A minibinder against a Bacteroidota thioredoxin

The target is a thioredoxin from Bacteroidota.

Target sequence: MKKITLTFAILGIIFTAWASEPNNAKNSKTIVLNTKSFSEKVFDFNNETEWKYKGDKPAIIDFWAAWCGPCRRVAPLLEEIAAEYGGEIYVYKVNVDEEVELARAFGIRSIPTILFVPMEGTPQASLGAVPKNQLKKSVETLLLNKEETK

Starting binder sequence: MSERRRRIVREILRHSEILGGDFGTEEEIAKRFQSLPESEQRFTVESMENILETGLIPLKMLIIMAKHLPR

Here is the predicted structure of the unmutated complex.
Amino acid sequence: MKKITLTFAILGIIFTAWASEPNNAKNSKTIVLNTKSFSEKVFDFNNETEWKYKGDKPAIIDFWAAWCGPCRRVAPLLEEIAAEYGGEIYVYKVNVDEEVELARAFGIRSIPTILFVPMEGTPQASLGAVPKNQLKKSVETLLLNKEETK
Amino acid sequence: MSERRRRIVREILRHSEILGGDFGTEEEIAKRFQSLPESEQRFTVESMENILETGLIPLKMLIIMAKHLPR
Repeated sequence: MKKITLTFAILGIIFTAWASEPNNAKNSKTIVLNTKSFSEKVFDFNNETEWKYKGDKPAIIDFWAAWCGPCRRVAPLLEEIAAEYGGEIYVYKVNVDEEVELARAFGIRSIPTILFVPMEGTPQASLGAVPKNQLKKSVETLLLNKEETK
Repeated sequence: MSERRRRIVREILRHSEILGGDFGTEEEIAKRFQSLPESEQRFTVESMENILETGLIPLKMLIIMAKHLPR
């Protein structure tokens, strides 16, 4: 099972050295959704009665507003998460003042609300601001199915 | 009502404050809970136990709780 690792490592080294460390990791950023793009990328809540995630990777969705102090504290933590887990998850943001219908459909009545969207099963929500290590734990255990080291 | 189910009603009450609403008295919440189909009662119990362990609420439970708030 640990097959050909040496051969691939030689080819992989040449490939990665030629490309250098790609800048794409630092370009992994949070993505703003409106009602239309949410319906296209996440869930068509106006036409579906059962949760049916449409994305090809797990996601975080941050429901926030500009007047919300704790939201402003969470925002940079989510940018760090987007960069660290780029390629494995999406990190979306929804402004609840702009997307009133969407927030209402999802029962968003306190902010920030941070929704963890796995590939299968019902999403889980954290109410209120949380520290980065708790965000990472939730990403790894809920979205990436990794064991928690405690 | 059992002690376990009373704890769950109290946890619903606590979360109603976070959601900025008033789910009613403990008695009113208990009546609504007992009126649910058995599968929904089980889901509610499991969700509240999960909230106690992890601090996370299932999206379906969040929507259910918000639907029953007076605003």

All structures and binding effects described here are computed predictions, not experimental findings.

The first mutant carries S35A, in the binder's second helix, where the serine makes no lasting contact with the target. It is predicted to roughly match its parent, meaning the best design so far. The alanine makes no lasting contact either, so the hydroxyl appears dispensable. The starting design remains the parent.

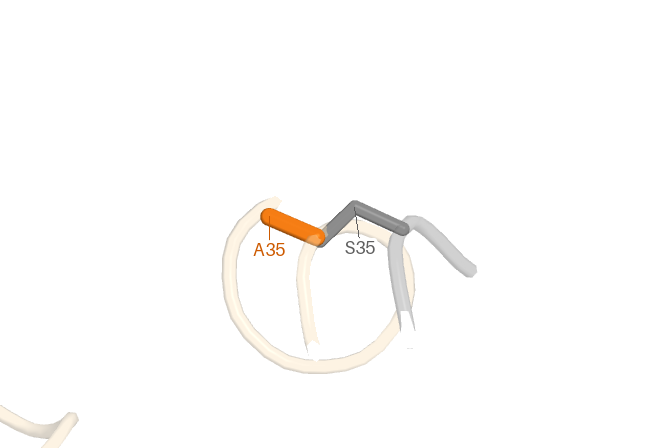
S35A, with the old side chain gray and the new one orange; target residues, blue in the close-ups, are too distant to be drawn here. The close-ups each come from a single predicted structure, whose polar contacts are dashed; the description keeps to bonds found in a majority of the models.

L56I alters the loop between the binder's third and fourth helices, where the leucine rests against target F116, S126 and L142. Introducing it decreases predicted affinity, and leucine stays. The mutant cannot be placed reliably on the target. Isoleucine is just as large and also hydrophobic, so its branch next to the backbone may be what fits poorly.

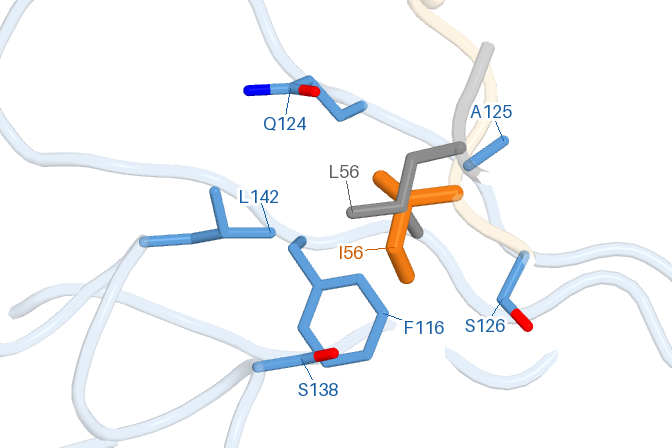
Binder L56I near target F116, S126 and L142.

L13K puts a lysine in the first helix, replacing a leucine with no persistent target contact. The prediction is an improvement, and this mutant becomes the parent. K13 has no persistent partner on the target either, so the contacts do not explain the gain.

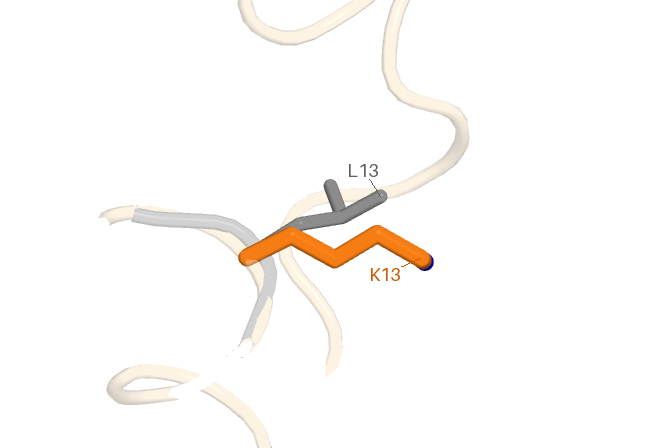
Binder L13K, with no target residue near enough to draw.

L56R replaces the loop leucine, which in the new parent touches target F116, Q124, S126 and L142. With that parent as the baseline, it sharply lowers predicted affinity and is dropped. No dependable binding arrangement emerges, plausibly because a long, charged side chain is costly to bury beside phenylalanine and leucine.

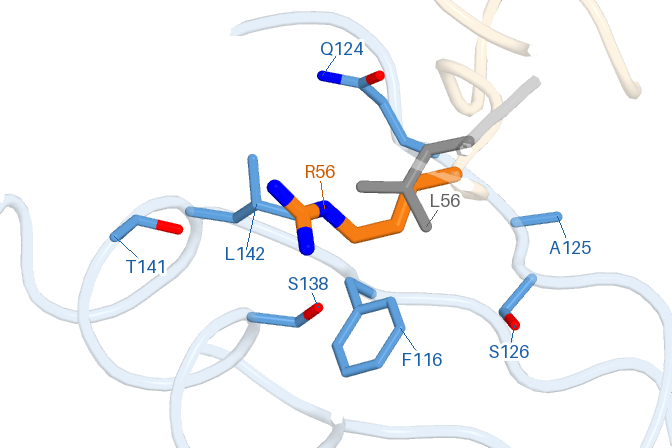
Binder L56R, laid onto the parent's pose, near target F116, Q124, S126 and L142.

I63L changes a fourth-helix residue that leans on target F106. The mutant is predicted to underperform the parent and is not kept. Its position on the target is uncertain, leaving only the suggestion that side-chain shape matters beside this aromatic ring.

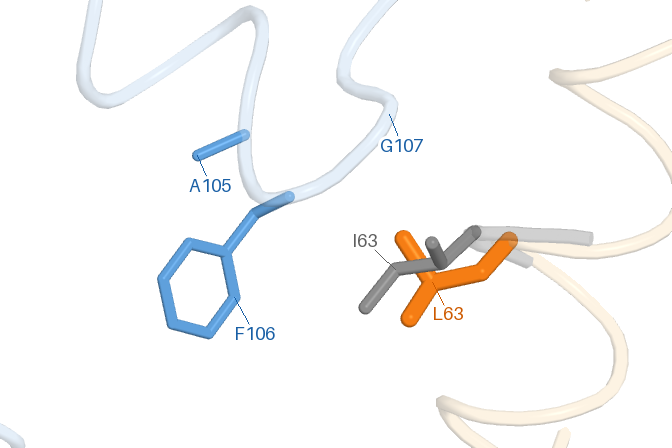
Binder I63L near target A105, F106 and G107.

L56I is now made in the K13 background, where L56 meets target F116, Q124, S126 and L142. Introducing it greatly decreases computed affinity, and the parent stands. Again there is no trustworthy model of the complex, but a loss in both backgrounds supports a preference for leucine's shape.

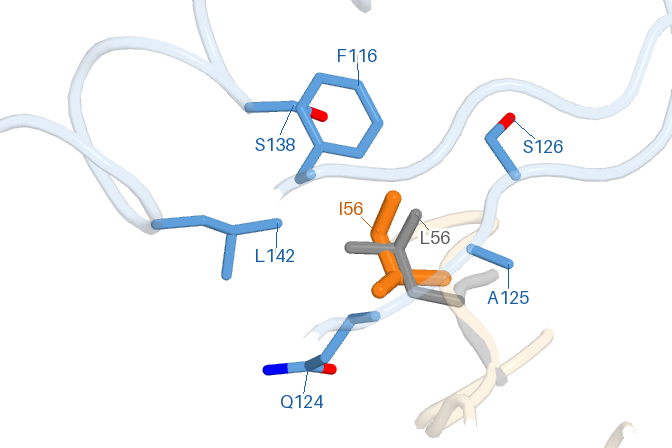
Binder L56I near target F116, Q124, S126 and L142.

L56V shortens the same side chain facing target F116, Q124, S126 and L142. The predicted result is a large regression, so L56 is retained. The mutant finds no well-defined placement. Valine branches next to the backbone, as isoleucine does, and has less reach; hydrophobicity alone seems insufficient here.

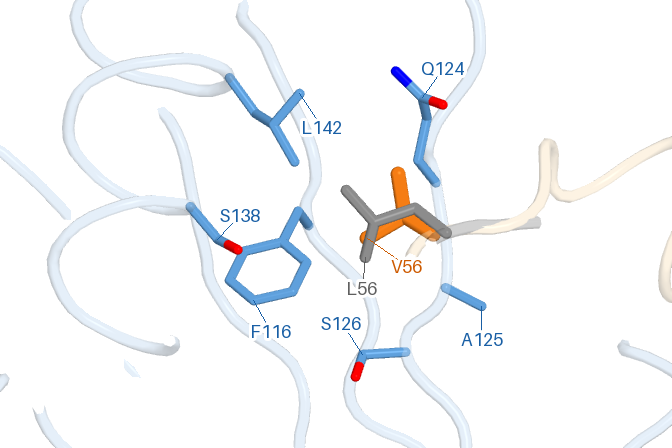
Binder L56V near target F116, Q124, S126 and L142.

R71E reverses the side-chain charge of the binder's C-terminal residue, which only grazes target R109. Relative to the parent, it lowers predicted affinity and is set aside. E71 also just grazes R109. Glutamate might be expected to pair with that arginine, but no steady salt bridge appears, and the contacts leave the loss unexplained.

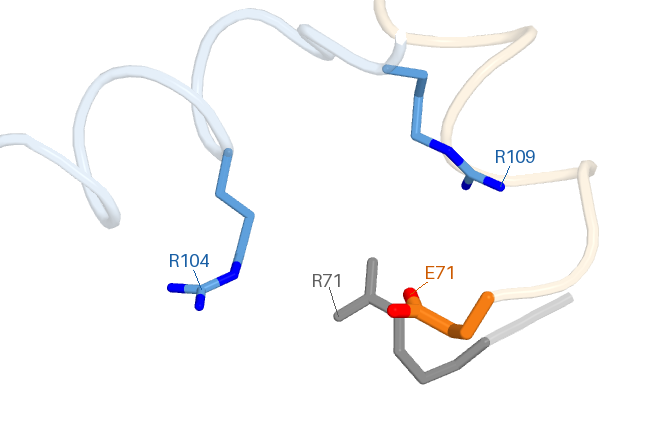
Binder R71E with target R104 and R109.

L69Q places a polar amide at the end of the fourth helix, where the leucine lies against target R109. This mutant is predicted to fall far short of the parent and is discarded. Its contacts cannot be assigned with confidence. Leucine may be better at covering the hydrocarbon stem of the arginine, or at supporting the binder's own fold.

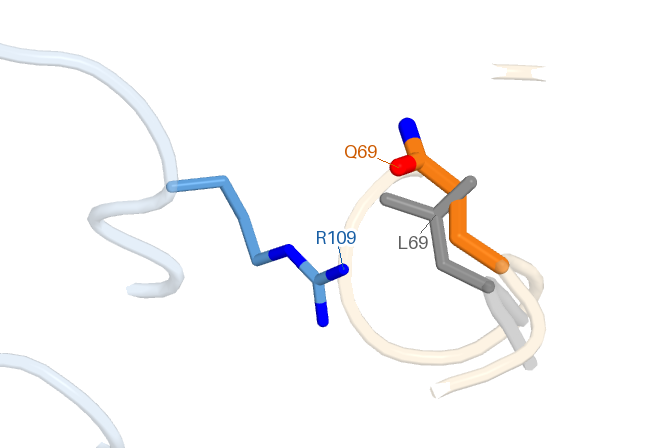
Binder L69Q beside target R109.

L62A trims a fourth-helix leucine that lightly brushes target F106, G107, I108, T113, A125 and L127. Introducing it strongly decreases modelled affinity, and the parent is unchanged. The mutant has no reliable bound position. Although each of its contacts is slight, the leucine probably fills a space that alanine would leave empty.

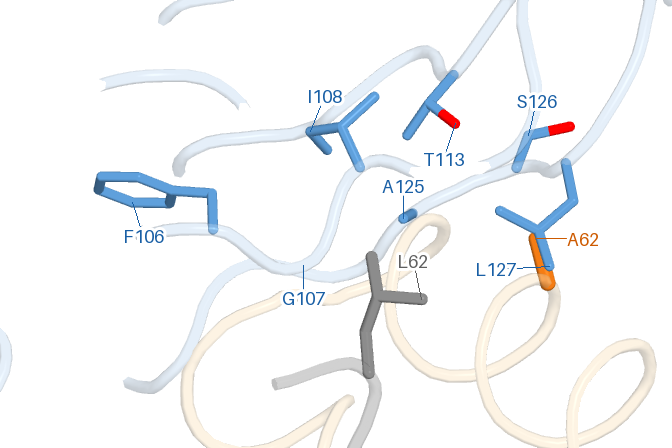
Binder L62A, laid onto the parent's pose, among target F106, I108, T113, A125 and L127.

L62Y puts a larger, aromatic residue in place of that same lightly touching leucine. It is predicted to be a large step back and is not carried forward. The complex is again poorly defined. Tyrosine may crowd the site or bury an unpaired hydroxyl; together with the alanine result, this suggests a space suited to a medium-sized nonpolar group.

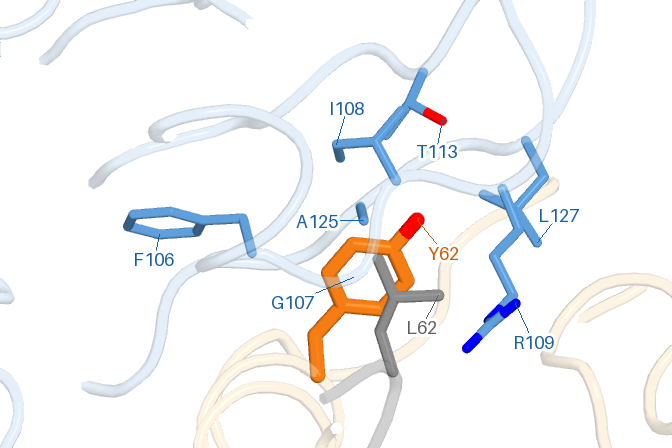
Binder L62Y among target F106, I108, T113, A125 and L127.

I51F adds an aromatic ring to the third helix, where the isoleucine has no sustained contact with the target. Against the parent, it greatly raises predicted affinity and is carried forward with L13K. F51 now packs against target L127, and the ring likely reaches nonpolar surface that isoleucine could not. The wider interface adjusts as well. Binder G20 gains a backbone hydrogen bond to target R109, binder P58 settles on target Q124, and binder L62 on target L127. Meanwhile Q124 loses its hydrogen bond with binder N50 and its packing with binder L56.

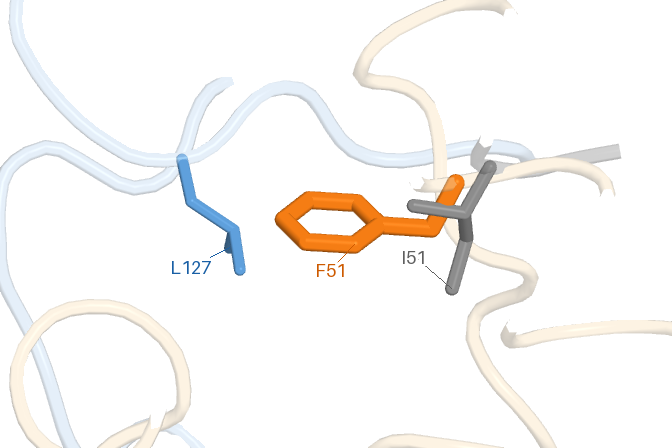
Binder I51F beside target L127.

M48I, about a turn earlier in the third helix, replaces a methionine with no stable target contact. The mutant is predicted to perform about as well as the parent, which is kept. I48 does not engage the target either, consistent with a position that contributes little directly.

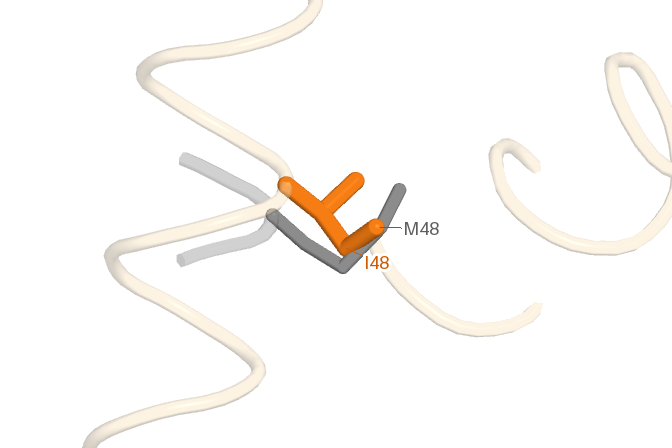
Binder M48I, with no target residue near enough to draw.

I18Y/I63L changes two helices at once. In the first helix, I18 packs against target L127 and hydrogen-bonds through its backbone to target S110; in the fourth, I63 touches target F106. Introducing the pair greatly decreases predicted affinity, and neither is kept. L63 still meets F106, but Y18 only skims S110 and L127. Packing is also lost between binder P58 and target Q124, binder L59 and target L115, and binder L62 and target L127. The bulky tyrosine may displace the binder, but I63L was unfavorable alone in an earlier parent, so the loss cannot be assigned to I18Y.

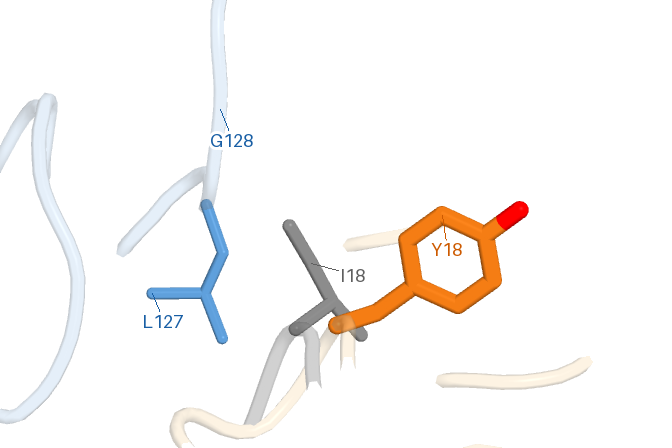
Binder I18Y near target L127 and G128.

L59P falls at the start of the fourth helix, where the leucine nestles among target W51, F106, L115 and P123 and shares a backbone-to-backbone hydrogen bond with P123. The prediction is a regression, and L59 stays. Proline still touches target L115 and P123 but loses W51, F106 and the hydrogen bond. Binder P58 also loses its packing against target Q124, while binder I63 picks up target A105. Proline's short reach and lack of a backbone NH are the likely causes.

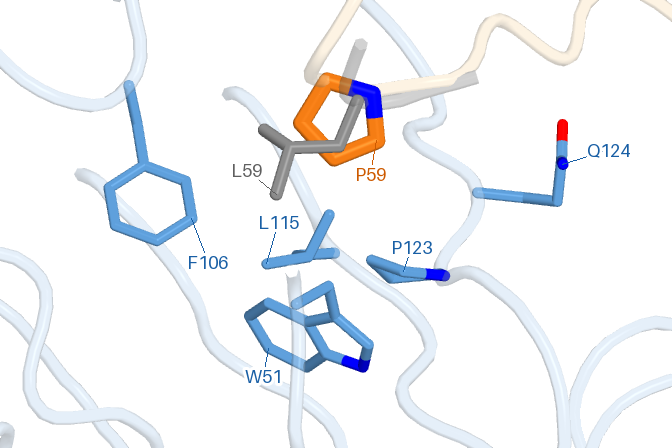
Binder L59P near target W51, F106, L115 and P123.

I63V/P70A shortens the fourth-helix residue resting on target F106 and replaces a proline in the tail that has only faint contact with target R109. Compared with the parent, the pair raises predicted affinity, and both mutations are adopted. V63 keeps the F106 contact and A70 remains marginal to R109, so the contacts offer no explanation. A better fit for valine or a less constrained tail could contribute, but neither mutation is tested alone.

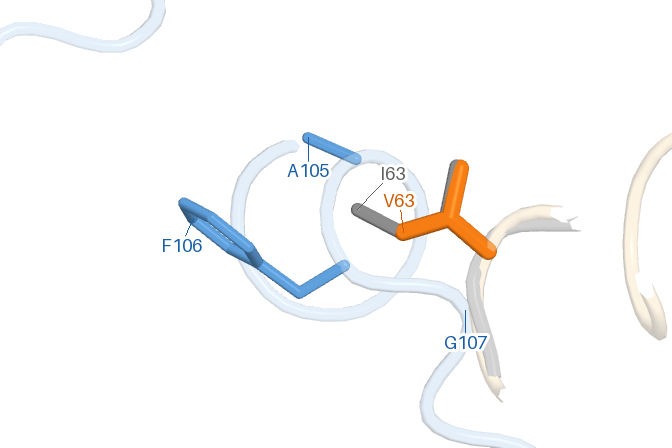
Binder I63V near target A105, F106 and G107.

R71L makes the terminal side chain nonpolar, replacing an arginine that scarcely reaches target R109. The mutant is predicted to be about level with the parent, so R71 remains. L71 forms a backbone hydrogen bond to target R109, but such a bond at a presumably mobile chain end may be worth little.

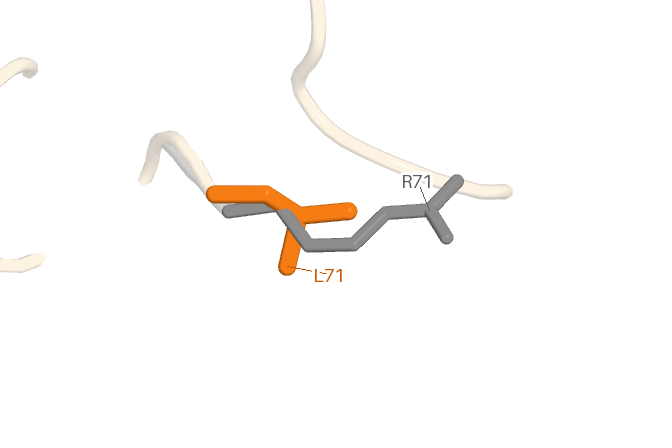
Binder R71L, with no target residue near enough to draw.

The best design overall carries L13K/I51F/I63V/P70A. It is predicted to bind far better than the starting design, and its interface is modelled with confidence.

Final binder sequence: MSERRRRIVREIKRHSEILGGDFGTEEEIAKRFQSLPESEQRFTVESMENFLETGLIPLKMLVIMAKHLAR

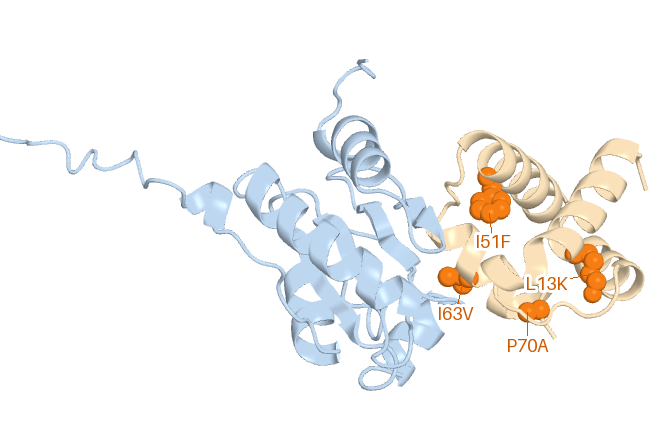
The whole final complex, with the target pale blue, the binder pale orange and the side chains that differ from the start as orange spheres.

The predictions favor a binder that lays closely fitted nonpolar side chains along the target's Q124 to L127 strand and over nearby F106, secured by backbone hydrogen bonds. Binder I57 and L59 bond to the backbone of target A125 and P123, respectively, while the backbones of binder I18 and G20 bond to target S110 and R109. Target L127 is a hub for binder I18, F51, I57 and L62, and phenylalanine at position 51 brings the largest predicted gain.

Elsewhere on the binder, the models favor leucine at 56 against target S126 and L142, leucine at 59 among target W51, F106, L115 and P123, and leucine at 62. Valine suits position 63 on target F106, at least together with alanine at 70, and the binder's small A66 lies against target G107 and R109. Lysine at 13 and leucine at 69 are also preferred, although neither is among the final steady contacts. The changes to avoid in the binder, by these predictions, are arginine or branching next to the backbone at 56, proline at 59, a much smaller or larger residue at 62, leucine at 63 with or without tyrosine at 18, glutamine at 69 and glutamate at 71.